Biochemist: The target, a germin-like protein from Pentapetalae, has a phenylalanine on a loop that several side chains of our 71-residue minibinder surround. These are the sequences.

Target: MGNTSNNVGSDVTPVTVAELPGLNTFGISMARIDFAPMGINPPHTHPRATEILTVIEGTILVGFVTSNPENRLITKVLEKGDVFVFPEGLIHFQKNHGNGYAIALGALSSQNPGVITIANVVFGSNPDIAADILAKAFQIDINVVYQIQSKF

Starting binder: SKYNAFEQEIFETALRLLRAALKLRGYNPDDKKKNPLEFTRNGKKIEKVFKISDEEDLEEFTEIIVDKLLS

Modelled complex:
Amino acid sequence: MGNTSNNVGSDVTPVTVAELPGLNTFGISMARIDFAPMGINPPHTHPRATEILTVIEGTILVGFVTSNPENRLITKVLEKGDVFVFPEGLIHFQKNHGNGYAIALGALSSQNPGVITIANVVFGSNPDIAADILAKAFQIDINVVYQIQSKF
Amino acid sequence: SKYNAFEQEIFETALRLLRAALKLRGYNPDDKKKNPLEFTRNGKKIEKVFKISDEEDLEEFTEIIVDKLLS
């Protein structure tokens, strides 16, 4: 079981070419996702892969958002053994829907799928994206931007 | 098997997902004529070339992946 004692309540154990060099030229990777009660895997994307996810233990709310201009949210609550597909590049997320721990297993169509966790890259980049850009983009008070950036 | 009941479920699920991911990549492990993809155990030193059309090879490779997933 991964360490779910963190701000989001989930932990990803990846197996990509970084963890298993033998995946080189094989073109797939896998990951295990562990969720504490109330845990989420926050909005993120895999820039170089489609992901097939199934539930090992518990029940998991999953979803992705389609590209602009439609921005359609597509969700489903998965039971043990159910399968769901996150199309390459689309922003997606998961949430533990049950009261116990949950476990999912993902297979990805790349040996190096990449991960862009939206909040971490937008608010926690090094150096920071200028707060006035983010305040305008998110339509929020610039002081709220500073507050968010201080947490990443 | 070397896996307890929970670990065995992960292994069987991983094998099923691996097959599905290969199909997403355009490889069919059940079609030996159309699946030339070969792989090595560690990428740096060839101990064995695994063929995706060989069920025992695919299961052995899945086990290697699962051991990392369980670690």

Structural biologist: That is the target's F26, met by the binder's L18, L22, L37, F39, I52 and F61. The binder's two helices also lie against the neighboring target strands. All the structures and binding effects here come from computation rather than measurement.

Biochemist: The first step is K68N. In the binder's second helix, K68 touches the target's V15 and hydrogen-bonds to the backbone of E19.

Structural biologist: It is predicted to be neutral, so the starting design stays. Asparagine keeps the V15 contact without the hydrogen bond, which suggests that bond contributes little.

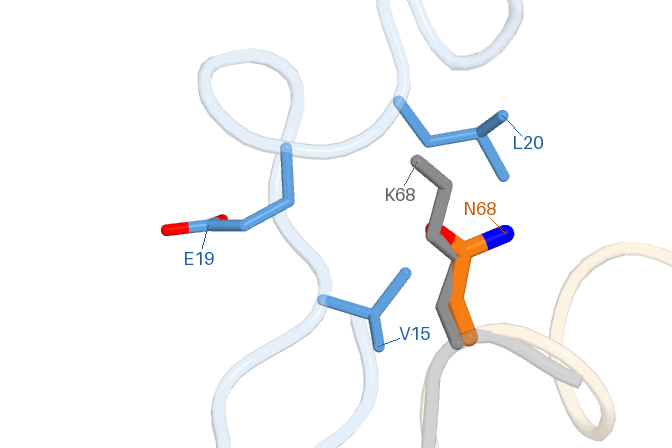
K68N beside the target's V15, E19 and L20, with the old side chain gray, the new one orange and target residues blue. Dashes in these pictures mark polar contacts in a single prediction; the text goes by what most predictions agree on, which may be fewer bonds.

Biochemist: What about L17V+R25N, in the first helix? L17 rests on the target's M30, T54 and L105 through A107, while R25 meets S109 and bonds to the backbone of F26 and G27.

Structural biologist: Predicted affinity falls sharply. Valine reaches only A107, and asparagine keeps only the bond to F26. Both are probably too short, though their effects can't be separated.

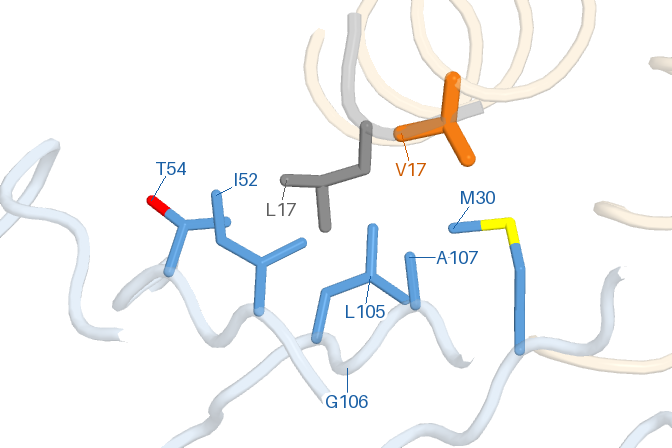
L17V with the target's M30, I52, T54 and L105 through A107.

Biochemist: Next is L37I+L69F. The binder's L37, on a strand, touches the target's F26. L69 sits among its V15, M30, A31, R32 and L105, with a backbone hydrogen bond to R32.

Structural biologist: This is expected to be a weaker binder. Isoleucine leaves F26 for the target's L20 and G22. Phenylalanine keeps the leucine's neighbors and adds the target's T13, but loses the hydrogen bond. Either replacement could be responsible.

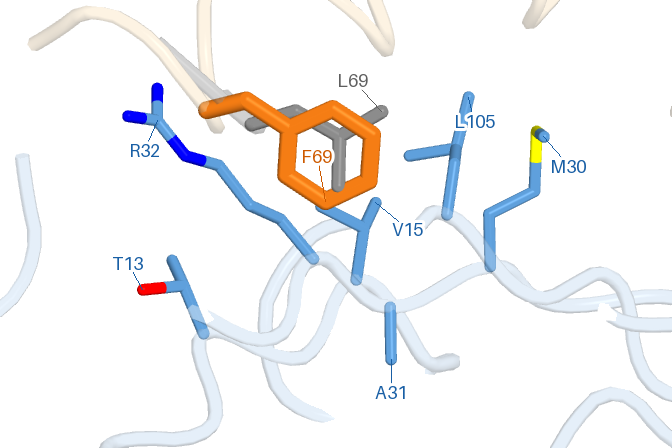
L69F among the target's T13, V15, M30, A31, R32 and L105.

Biochemist: And L17I+A21G? That changes the leucine on the target's strands again, along with an alanine touching its I28.

Structural biologist: The pair is predicted to be strongly deleterious, and no reliable bound arrangement emerges to explain it. Glycine and the beta-branched isoleucine both favor helices less than the residues they replace, which may unsettle the first helix.

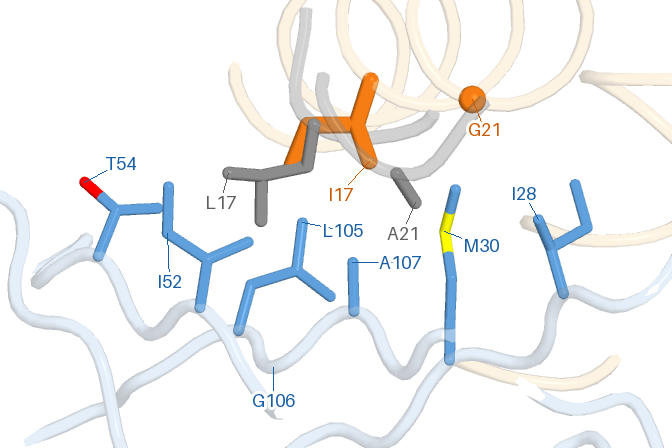
L17I+A21G with the target's I28, M30, I52, T54 and L105 through A107.

Biochemist: A20R replaces a first-helix alanine that only grazes the target's I52.

Structural biologist: Predicted affinity drops a long way. Arginine merely brushes the target's I52 and V83, while the binder's A21 and L24 each lose a contact. A long, charged side chain probably fits poorly beside those nonpolar residues.

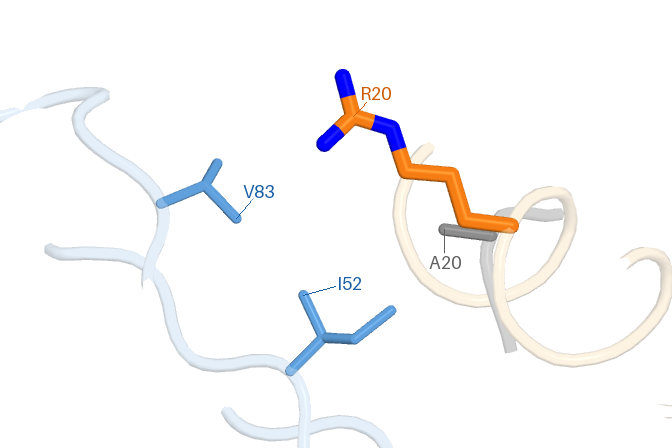
A20R near the target's I52 and V83.

Biochemist: R25Y+L69R changes both the arginine bonded to the target's F26 loop and the leucine nestled by its V15 and M30.

Structural biologist: Expect a much weaker binder, one whose placement is too uncertain to read contacts from. Putting a charge in the largely nonpolar site at 69 could be costly, but the tyrosine may also contribute.

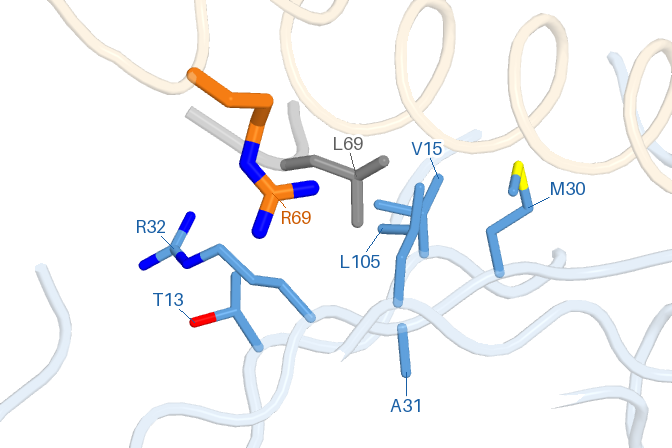
L69R laid onto the earlier design's pose, with the target's V15, M30, R32 and L105.

Biochemist: What does G43V do? This glycine, in a binder loop, scarcely reaches the target's P21 and G22.

Structural biologist: It is predicted to be deleterious. Valine reaches the target's F26, but the binder shifts and its L17, A21 and L22 each lose a contact. The loop may need glycine's flexibility or small size.

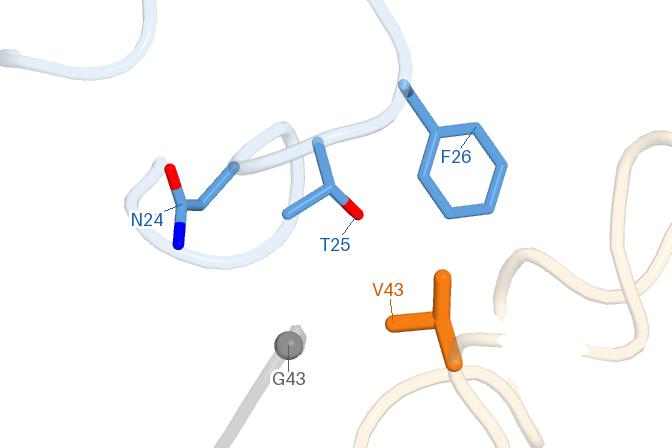
G43V with the target's N24, T25 and F26, the old binder laid onto the new pose.

Biochemist: Now L69A alone, at the leucine surrounded by the target's V15, M30, A31, R32 and L105.

Structural biologist: Predicted affinity falls steeply. The backbone bond to R32 survives, but all the side-chain packing there disappears. As a single replacement, this is good evidence that the leucine's nonpolar bulk matters.

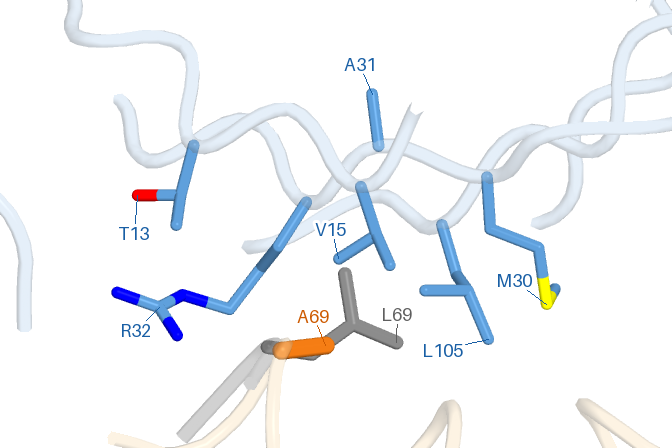
L69A with the target's V15, M30, A31, R32 and L105.

Biochemist: Then comes E9D+L17Y. The binder's E9 forms a salt bridge with the target's K80, and L17 still lies across M30, T54 and L105 through A107.

Structural biologist: The result is expected to be a weaker binder. Aspartate preserves the salt bridge. Tyrosine hydrogen-bonds to T54 and touches the target's I52 and A107, but gives up M30, L105 and G106. I suspect the ring fits less well than leucine, although it isn't tested alone.

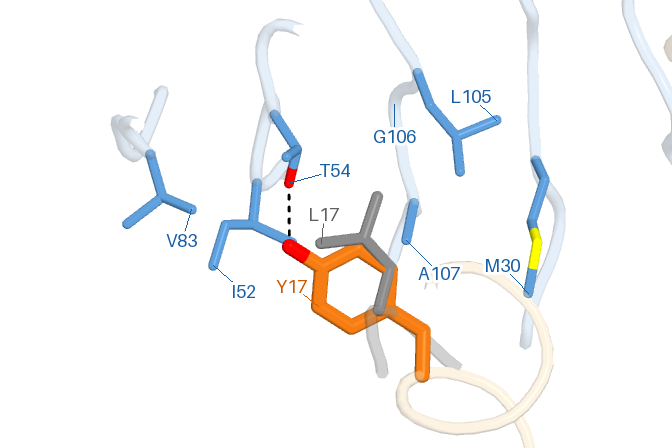
L17Y with the target's M30, I52, T54, V83 and L105 through A107.

Biochemist: How about R25K+N35R? R25 bonds to the target's backbone at F26 and G27, and N35, on the binder's first strand, has no lasting target contact.

Structural biologist: Predicted affinity rises greatly, making this the best design so far. Lysine stays against the target's G27 and S109 and now bonds to the S109 backbone. R35 lies against F26, as does the binder's Y27, which also bonds to the backbone of T25 and F26. Despite some lost contacts, this new grip on the loop may explain the gain, which neither replacement can claim alone.

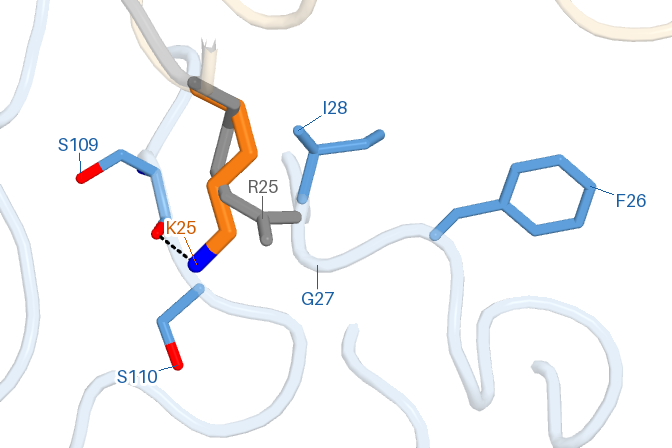
R25K with the target's F26, G27, I28, S109 and S110.

Biochemist: With those two carried forward, the next step is F50I. That phenylalanine, on the binder's second strand, makes no consistent contact with the target.

Structural biologist: It is predicted to be beneficial and joins the best design so far. Isoleucine touches the target's F26. Its branched side chain suits a strand and probably fits more snugly against the ring.

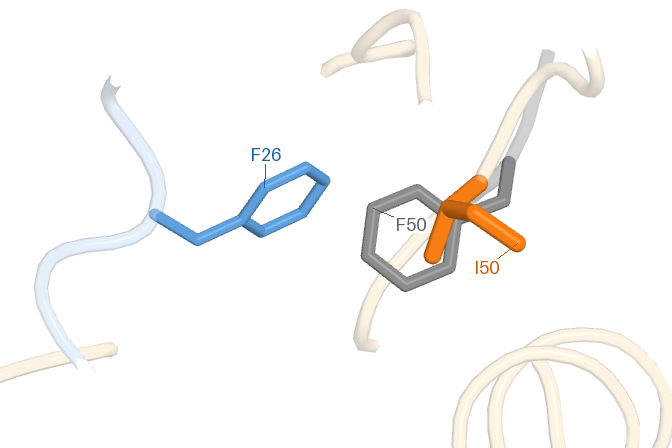
F50I beside the target's F26.

Biochemist: On that three-replacement design, what about E38P? The backbone of the binder's E38 hydrogen-bonds to the backbone of the target's G22.

Structural biologist: Predicted affinity falls heavily. Proline touches G22 and F26, but the hydrogen bond is gone and the binder's L17 loses T54 and G106. Proline has no amide hydrogen to donate and tends to distort strands, which likely explains it.

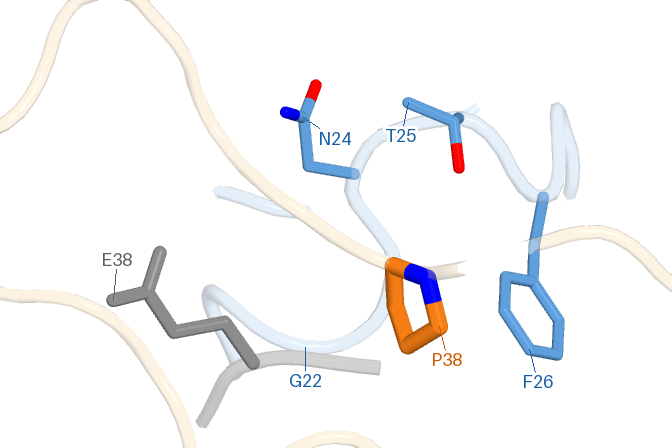
E38P with the target's G22, N24, T25 and F26, the old binder laid onto the new pose.

Biochemist: N28D changes a binder loop residue with no regular hold on the target.

Structural biologist: It is predicted to be highly deleterious. Aspartate has no regular target contact either, so local contacts don't explain this. The binder's R35 does lose F26, hinting that the new charge disturbs the surrounding structure.

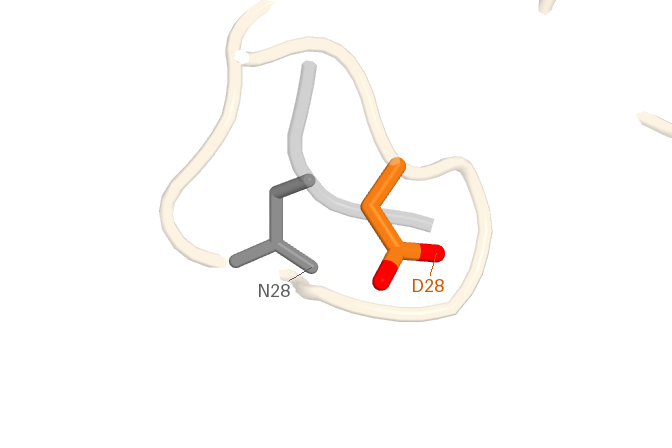
N28D, with no target residue close enough to be drawn.

Biochemist: And A21L+F61W? A21 touches the target's I28, while F61, in the second helix, rests on its L23 and F26.

Structural biologist: That is expected to be a far weaker binder. Leucine adds the target's A107 through S109 and tryptophan adds I28, yet the binder's L17 loses T54 and G106, and L18 loses M30. Extra bulk at one or both positions may lift the first helix away.

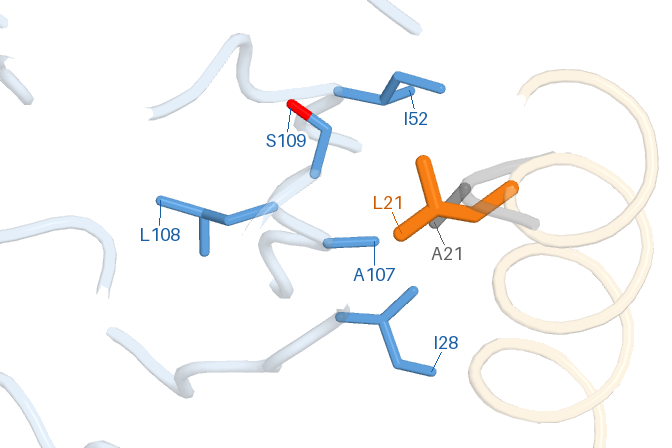
A21L with the target's I28, I52, A107, L108 and S109.

Biochemist: A20L+K68Y revisits the alanine grazing the target's I52 and the lysine by its V15 and E19.

Structural biologist: Predicted affinity is essentially unchanged, so the pair isn't kept. Leucine settles on the target's I52, and tyrosine on its V15, E19 and L20. Those gains may be offset by losing the E19 hydrogen bond and contacts from the binder's K25 and I65.

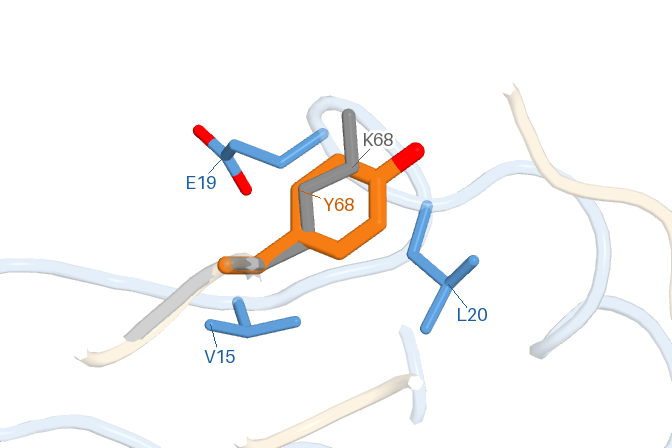
K68Y with the target's V15, E19 and L20.

Biochemist: What of K25Q+I52E? K25 touches the target's G27 and bonds to the S109 backbone, and the binder's own I52, in a loop, just skims F26.

Structural biologist: Predicted affinity falls markedly. Glutamine trades S109 for the target's I28 and a bond to G27, while glutamate finds no stable partner. The binder's Y27 and E38 also lose their bonds to F26 and G22. The hold on that region seems to loosen, through either replacement or both.

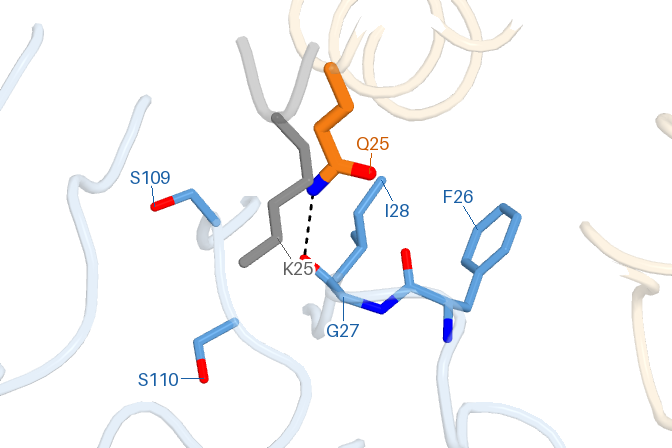
K25Q with the target's F26, G27, I28, S109 and S110.

Biochemist: Which design comes out best overall?

Structural biologist: The one carrying R25K+N35R+F50I. It has a confidently modelled interface and is expected to be a much stronger binder than the start.

Final binder: SKYNAFEQEIFETALRLLRAALKLKGYNPDDKKKRPLEFTRNGKKIEKVIKISDEEDLEEFTEIIVDKLLS

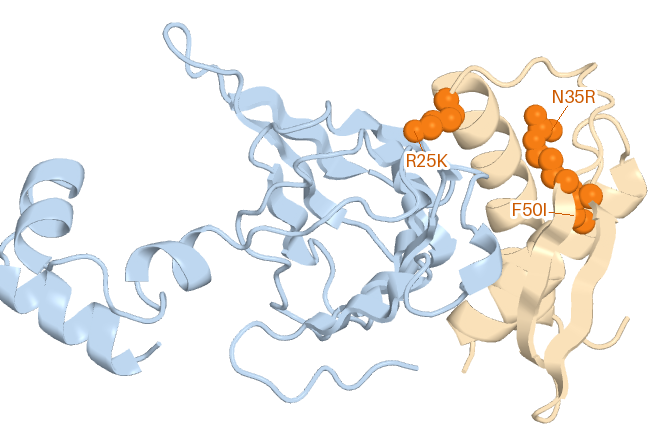
The final complex, with the target pale blue, the binder pale orange and the side chains that differ from the start as orange spheres.

Biochemist: So what does this target want from a binder?

Structural biologist: The predictions favor enclosing the target's F26 with nonpolar surface, supplied by the binder's Y27, R35, L37, I50 and F61. They also favor hydrogen bonds to the nearby target backbone, from K25 to S109, Y27 to T25 and F26, and E38 to G22. Against the target's strands, leucine is preferred at binder positions 17 and 69, with the clearest evidence at 69. Alanine seems to suit 21, and E9 supplies a salt bridge to the target's K80. Position 68 is tolerant.

The predictions argue against arginine at binder position 20, aspartate at 28, proline at 38, valine at 43 and alanine at 69. They also discourage added bulk that gains contacts locally while pulling the first helix off the target's strands.